A minibinder against an Arthrobacter DUF6318 family protein

The surface this binder covers is a set of strands carrying both nonpolar and acidic side chains, flanked by helices and by the tail of the chain. It belongs to a DUF6318 family protein from Arthrobacter, possibly just one domain of it. Every structure and binding effect here is computed, and none is measured.

The target: MTSPAGRAGETTLPTTTTTTTTTVPPPTTAAVYKPASDTGPAENVPKPVLPAKAQEFSKEGLIAFTEYWYSTLSYAFETGDPEPLMTISAPDCATCEAMKKGVVHGHEGGKWIKGGKMVIGQPSATFHQMEDGTYQAITMARQEQVIYYKADKTVSKDLGVTIAEGDILVATYQEGHWTASTVEHIDGTKTS

The starting binder, 63 residues long: MRRIKIDKELLVEFFKSLDPEQQREILKKIGLEPIPNREELWERLYSYMLAAIRPYAFGRRRR

Predicted starting complex, target first:
């Protein structure tokens, strides 16, 4: 009995160890999220979850929906799975379809994409219904560096650093949910 | 491609939500510096931004 608890443990006690041992482990799967790297694709990427707020018919609901839309775009780039993005986007959204094709192609045949996370500002919305029945939100948006890898782990394309610019998201609301009709750049709004 | 009509109040709210340096950078890039008065600012900003909407190509190979 030579281990006095108050002397050895307390004097060397890292503050974090006691808190980490008492914290509830995350209620995660057995699988660990691994971001994409120069050696392989992302693994066990958490699927974005549509927030309850983003389903509300309100200004704040449209803003939350706008944030969610960009999170599904980030997920599509990271995983090559565009289904969450396409589920909340209109079938005739040409921009959305082009994004789907790009991320599917970028991940086919052992290829993958590193980076590409969307970083947005706080969306603005007035909650005014336009004459065509749509609602609009505008946000600054940029994409973190996007690097395309071939199956042999060589780089096929590096898009470099992107600059933030304003985007307009046009949406409709029906049967308790928002749907993006299109998302477009507003040229001349680029900022560093 | 289709033309989107931007809600004028939304464009004003968006621009006002930016910090002063971001506002200055945008105005400089679109040739609206110096600004003669506030009513002219909003009309010119609106006209420019409406004409500047373009298809989304952000972060992918091509549309």
């Amino acid at each position: 009995m030579t281990s006095p608890a108050g002397r050895a443990g307390e004097t060397t006690l890292p503050t974090t160890t006691t808190t980490t041992t008492t914290t509830v482990p995350p209620p995660t799967t057995a699988a660990v999220y691994k971001p994409a790297s120069d050696t392989g694709p992302a693994e066990n990427v958490p699927k974005p979850v549509l927030p309850a707020k983003a389903q509300e018919f309100s200004k704040e609901g449209l803003i939350a929906f706008t944030e969610y839309w960009y999170s599904t775009l980030s997920y599509a780039f990271e995983t090559g799975d565009p289904e969450p993005l396409m589920t909340i986007s209109a079938p005739d959204c040409a921009t959305c379809e082009a994004m789907k094709k790009g991320v599917v192609h970028g991940h086919e045949g052992g290829k993958w994409i590193k980076g590409g996370k969307m970083v947005i500002g706080q969306p603005s919305a007035t909650f005014h219904q336009m004459e065509d029945g749509t609602y609009q939100a505008i946000t600054m948006a940029r994409q973190e560096q996007v690097i395309y890898y071939k199956a042999d782990k060589t780089v096929s394309k590096d898009l470099g650093v992107t600059i933030a610019e304003g985007d307009i998201l046009v949406a409709t609301y029906q049967e308790g949910h928002w749907t993006a009709s299109t998302v477009e750049h507003i040229d001349g709004t680029k900022t560093s | 491609m289709r033309r989107i009509k931007i809600d004028k109040e939304l464009l004003v709210e968006f621009f006002k939500s930016l910090d002063p340096e971001q506002q200055r950078e945008i105005l400089k890039k679109i040739g609206l510096e110096p600004i003669p008065n506030r009513e002219e600012l909003w009309e010119r900003l609106y006209s420019y931004m409406l004409a500047a909407i373009r298809p989304y190509a952000f972060g992918r190979r091509r549309r």

The binder's first helix lies across the target's Ile138, its second meets the tail near Thr191, and a short strand pairs with His185. Mutations are always in the binder, and the residues they touch are the target's. Each mutant is compared with the parent sequence, the best design so far.

We begin with Gln22Met/Arg54Gln. Gln22, in the second helix, rests on Thr191, while Arg54, in the strand, forms salt bridges with Glu165 and Asp187. Binding is expected to stay about level. Gln54 keeps the backbone hydrogen bond to His185 but loses the bridges. Met22 reaches Met140, which may compensate.

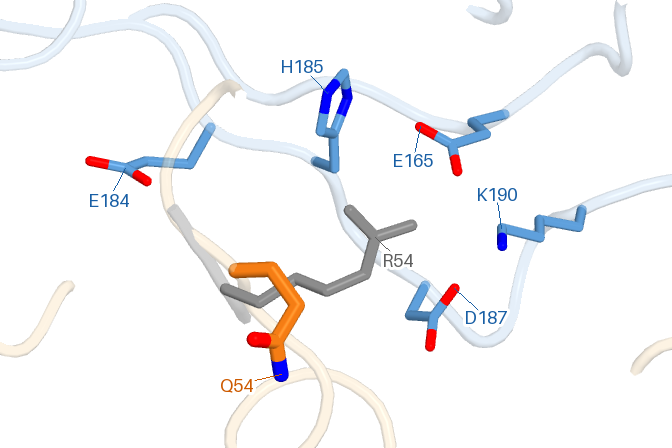
Arg54Gln, with the old side chain gray, the new one orange, and target residues including Glu165, His185 and Asp187 blue. Only one of the repeated predictions is pictured each time, with dashes for its possible hydrogen bonds; some don't hold up in repeat predictions, and the text doesn't count them.

In Glu9Tyr/Arg62Val, the first helix's Glu9 starts out hydrogen-bonded to His128, and Arg62, near the binder's end, has no steady partner. The pair likely leaves complex formation unaffected. Tyr9 still leans on His128 and Val62 only grazes the target, so that hydrogen bond seems dispensable.

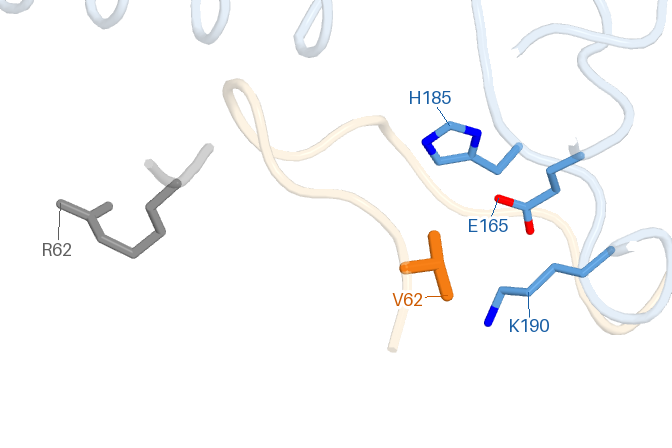
Arg62Val near Glu165 and His185, with the old binder overlaid on the new pose.

Next is Ile4Lys/Met49His. Ile4, in the opening loop, sits against Ile168, Val170 and Glu184, and Met49, in the third helix, covers Ile186 and Thr189. The model suggests lower affinity. Both new side chains hardly reach the target, the binder shifts, and its backbone bonds to His185 and Asp187 disappear. Polar groups probably suit these patches poorly, though either mutation could be responsible.

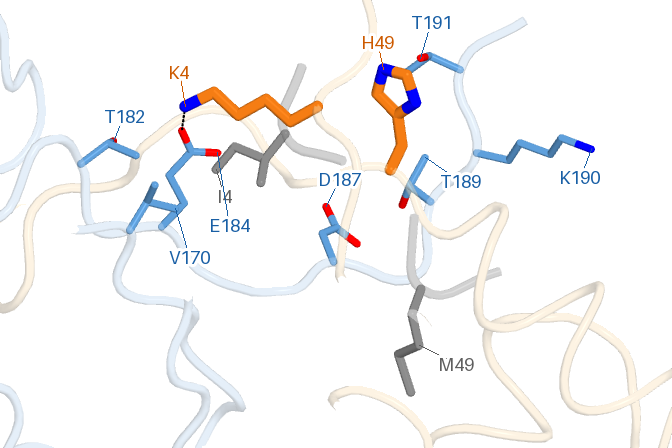
Ile4Lys/Met49His with Val170, Glu184, Asp187 and Thr189.

Arg63Gln changes the last residue, which has no lasting contact. Binding is expected to hold about steady. Gln63 finds no partner either, which probably explains the indifference.

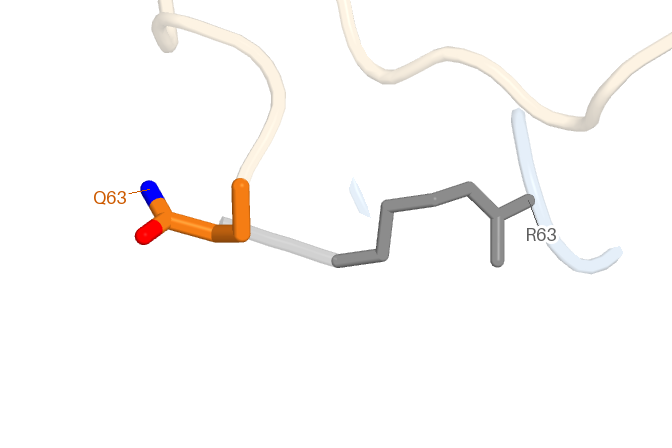
Arg63Gln, with the old binder overlaid on the new pose and no target residue close enough to draw.

Lys29Tyr/Arg60Leu replaces a second-helix lysine bonded to the backbone of Lys190 and a loop arginine brushing Tyr148 and Leu159. It likely makes little difference to complex formation. Tyr29 trades the hydrogen bond for contact with Gly188, perhaps an even exchange, and Leu60 remains peripheral.

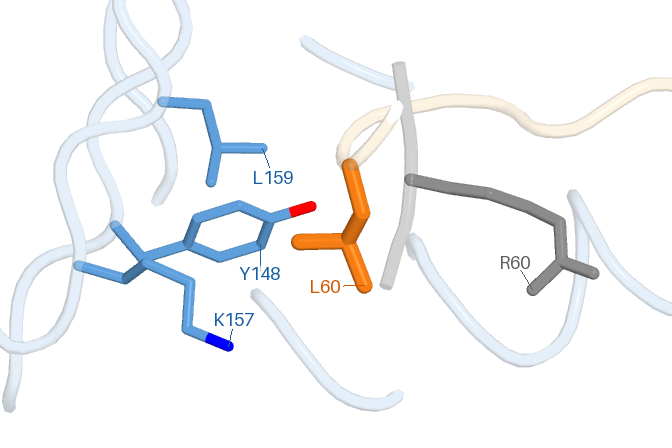
Arg60Leu near Tyr148, Lys157 and Leu159, with the old binder overlaid on the new pose.

Arg60Phe puts a ring at that same lightly engaged position. Modelled affinity stays about where it was. Phe60 settles against Phe77, Met99, Gly102 and Tyr148, a largely nonpolar pocket that should suit it, so the contacts do not explain the result.

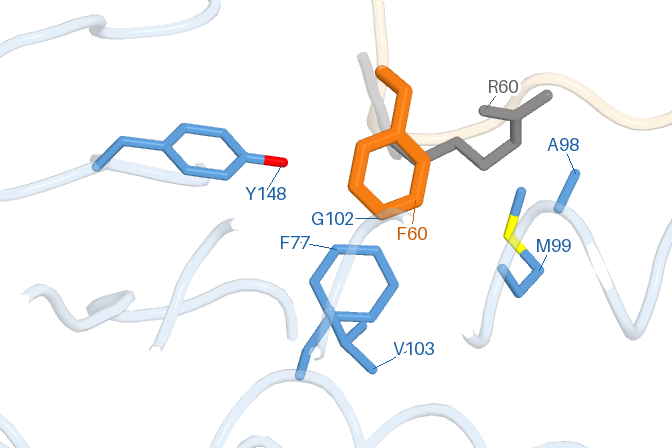
Arg60Phe among Phe77, Met99, Gly102 and Tyr148.

Ile4Val/Ile6Leu alters the opening loop, where Ile4 lies on Ile168, Val170 and Glu184, and Ile6 skims Met130, Gln136, Ile138 and Ile168. Binding is expected to increase, and this mutant becomes the parent sequence. Val4 rests on Val170, while Leu6 is as loosely engaged as before. The loop may fit more comfortably, but the contacts show no clear cause and neither mutation can take sole credit.

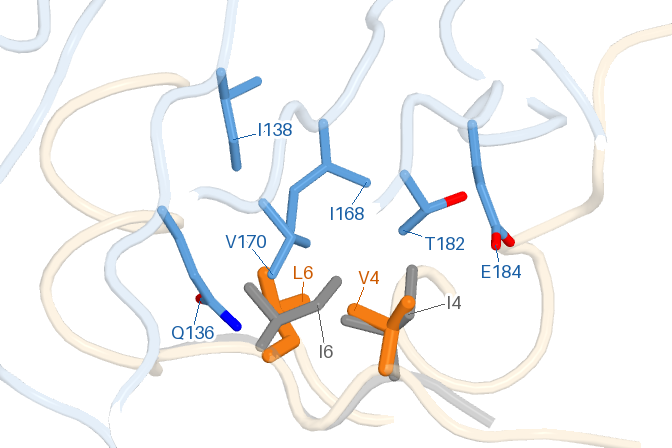
Ile4Val/Ile6Leu beside Gln136, Ile138, Ile168 and Val170.

Met49Leu returns to the methionine over Ile186 and Thr189. Complex formation is likely much the same. Leu49 keeps both partners and adds Gly188, suggesting that another nonpolar side chain of similar size can do the job.

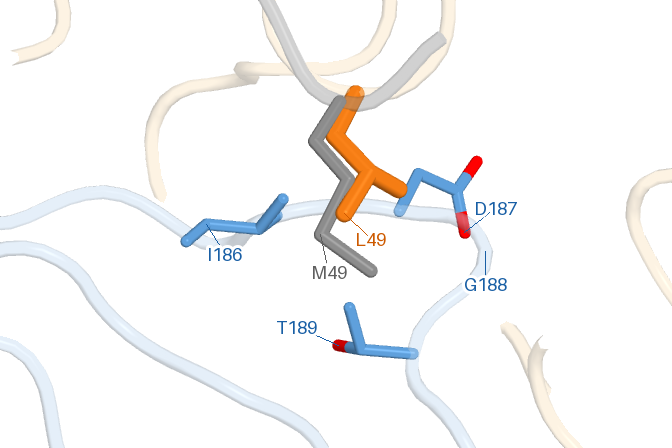
Met49Leu against Ile186, Gly188 and Thr189.

Arg54Val changes the strand arginine, which in this parent sequence is salt-bridged to Asp187. The model suggests far lower affinity. The backbone bond to His185 survives, but the bridge goes, and the binder's Gln22 and Glu25 let go of the target's tail. Since glutamine was tolerated alongside Gln22Met, charge may be only part of the story: a short, branched, nonpolar residue may fit this acidic spot badly.

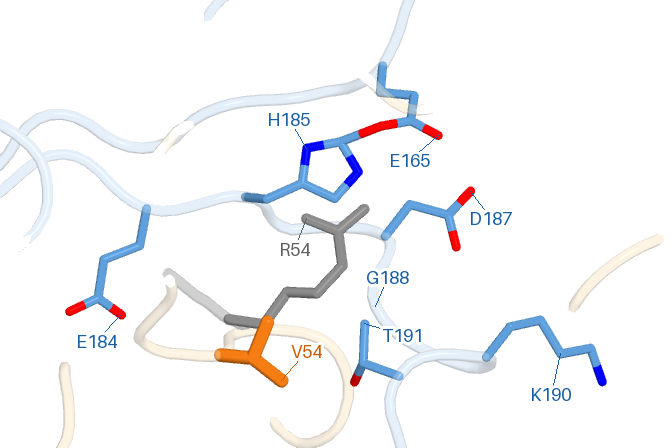
Arg54Val near Glu165, His185 and Asp187.

Now consider Lys29Asn/Tyr56Met. Lys29 bonds to the backbone of Lys190. Tyr56, just past the strand, lies among Thr95, Met99 and Val183 to His185, and hydrogen-bonds to Asp167. Binding is expected to increase, and both mutations are carried forward. Asn29 bonds to the backbones of Gly188 and Lys190, while Met56 keeps much of the packing without the Asp167 bond. A closer hold on the tail or a more flexible pocket residue could each be the reason.

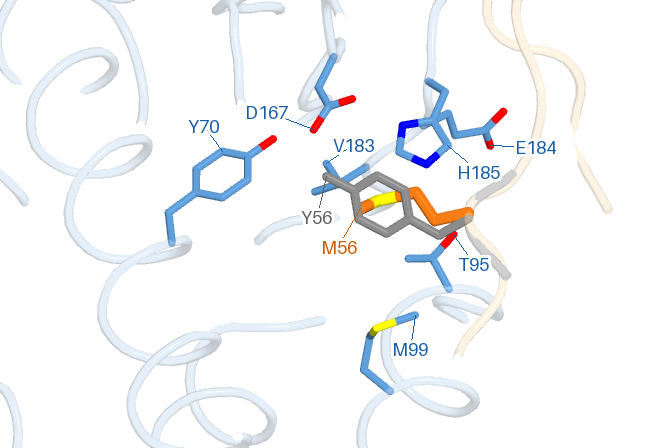
Tyr56Met with Thr95, Met99, Asp167, Val183 and His185.

Phe58Leu shrinks a loop residue now nestled against Phe77, Met99, Gly102, Val103 and Tyr148. It likely leaves complex formation about unchanged. Leu58 keeps Phe77 and Met99 and picks up Leu73 and Met118, so this pocket seems not to require a ring.

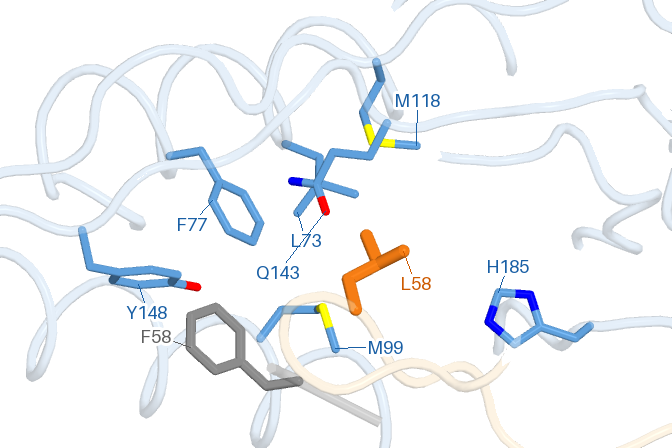
Phe58Leu among Leu73, Phe77, Met99 and Met118.

Ala52Ser adds a hydroxyl at the end of the third helix, where the alanine touches Asp187 and pairs with it backbone to backbone. The model suggests higher affinity, making this the parent sequence. Ser52 keeps that pairing and adds hydrogen bonds to the backbones of Asp187 and Gly188. A small polar side chain probably satisfies these groups without crowding them.

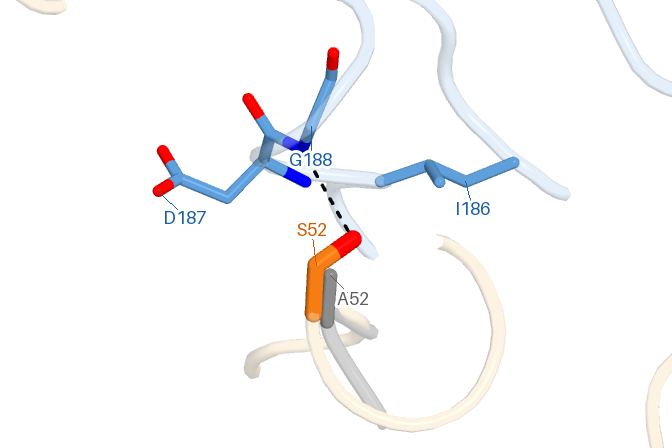
Ala52Ser beside Ile186, Asp187 and Gly188.

In Ile26Thr/Arg54Glu, the second helix's Ile26 starts against Thr189 and Thr191, and Arg54 is bridged to Asp187. Binding is expected to fall sharply. Thr26 makes no steady contact, the bridge is gone, and the binder's Ser52 and Arg61 also lose interactions with Asp187. Repulsion between Glu54 and that aspartate is plausible, though the lost isoleucine may contribute.

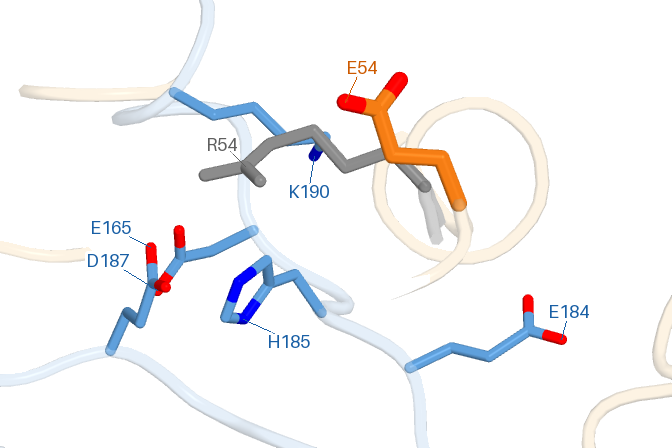
Arg54Glu near Glu165, Glu184, His185 and Asp187.

Val4Arg replaces a valine that now touches Ile168, Val170 and Glu184. It likely disfavors complex formation. Arg4 gains a salt bridge to Asp132 and a hydrogen bond to Thr182, but leaves Ile168 and Glu184. Together with the earlier lysine mutant, this suggests that compact nonpolar packing is worth more here than a long, charged side chain.

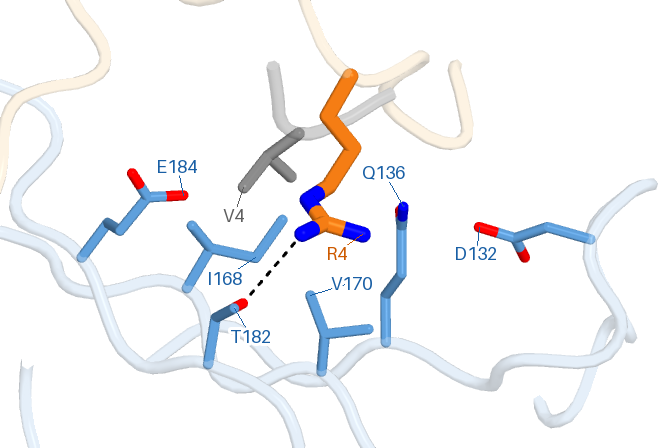
Val4Arg with Asp132, Ile168, Val170 and Thr182.

Phe58Met revisits the ring in the pocket lined by Phe77, Met99 and Tyr148. Predicted affinity stays roughly where it was. Met58 retains Phe77, Met99 and Gly102, and like leucine it apparently supplies enough nonpolar bulk.

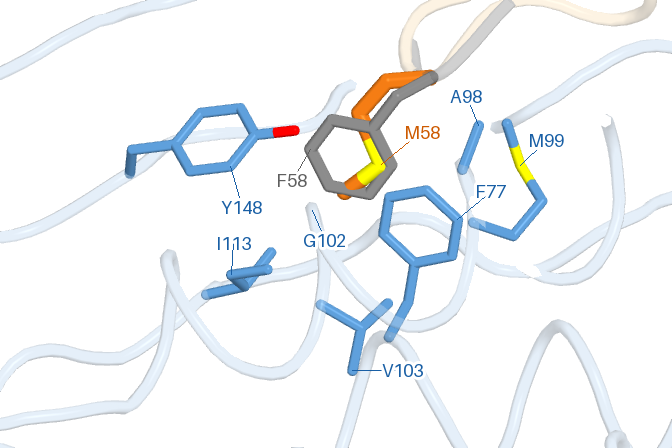
Phe58Met against Phe77, Met99 and Gly102.

Ala57Val enlarges a loop residue that only grazes Met99 and His185. Binding is expected to stay about level. Valine makes the same faint contacts, so the added bulk probably buries little.

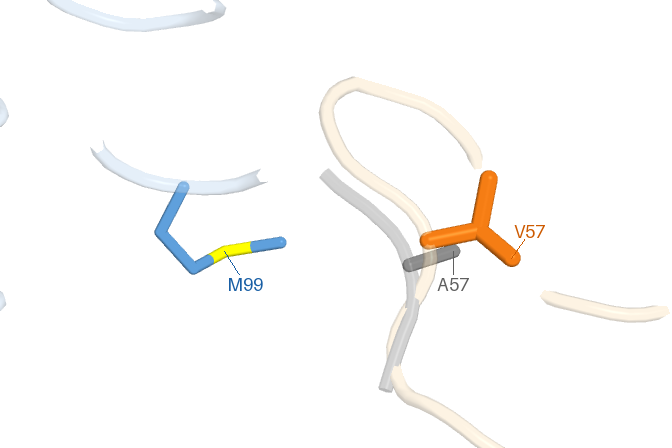
Ala57Val near Met99.

The best design carries Ile4Val/Ile6Leu/Lys29Asn/Ala52Ser/Tyr56Met. It is predicted to bind far better than the starting binder, with a confidently modelled interface.

Its sequence: MRRVKLDKELLVEFFKSLDPEQQREILKNIGLEPIPNREELWERLYSYMLASIRPMAFGRRRR

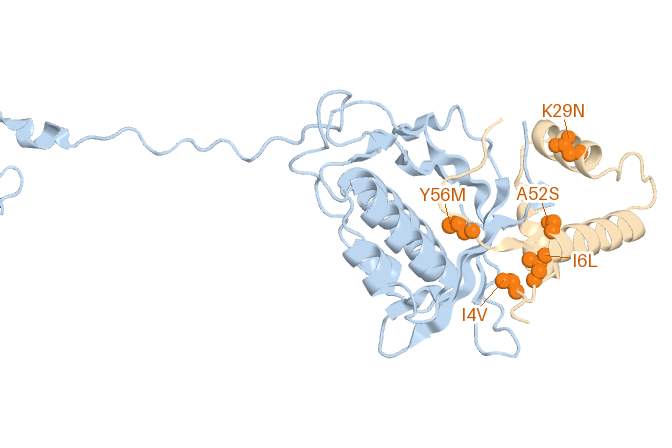
The final complex, with the target pale blue, the binder pale orange, and side chains that differ from the start as orange spheres.

So what does this target want? The predictions favor a binder anchored along the target's His185 to Gly188, with backbone pairing, serine at binder position 52 and arginine at 54 facing Asp187. They favor a compact nonpolar residue at 4 over Val170, methionine or leucine at 49 over Ile186, and phenylalanine, leucine or methionine at 58 against Phe77 and Met99. Leu6, Asn29 and Met56 are favored as parts of pairs. The binder's Leu10 and Phe14 cover the target's Ile138 in both the starting and final designs, but were never varied.

Positions 57, 60, 62 and 63 appear tolerant. The predictions argue against long, positive side chains at 4 and valine at 54 and, less directly because they come in pairs, against glutamate at 54, histidine at 49 and threonine at 26.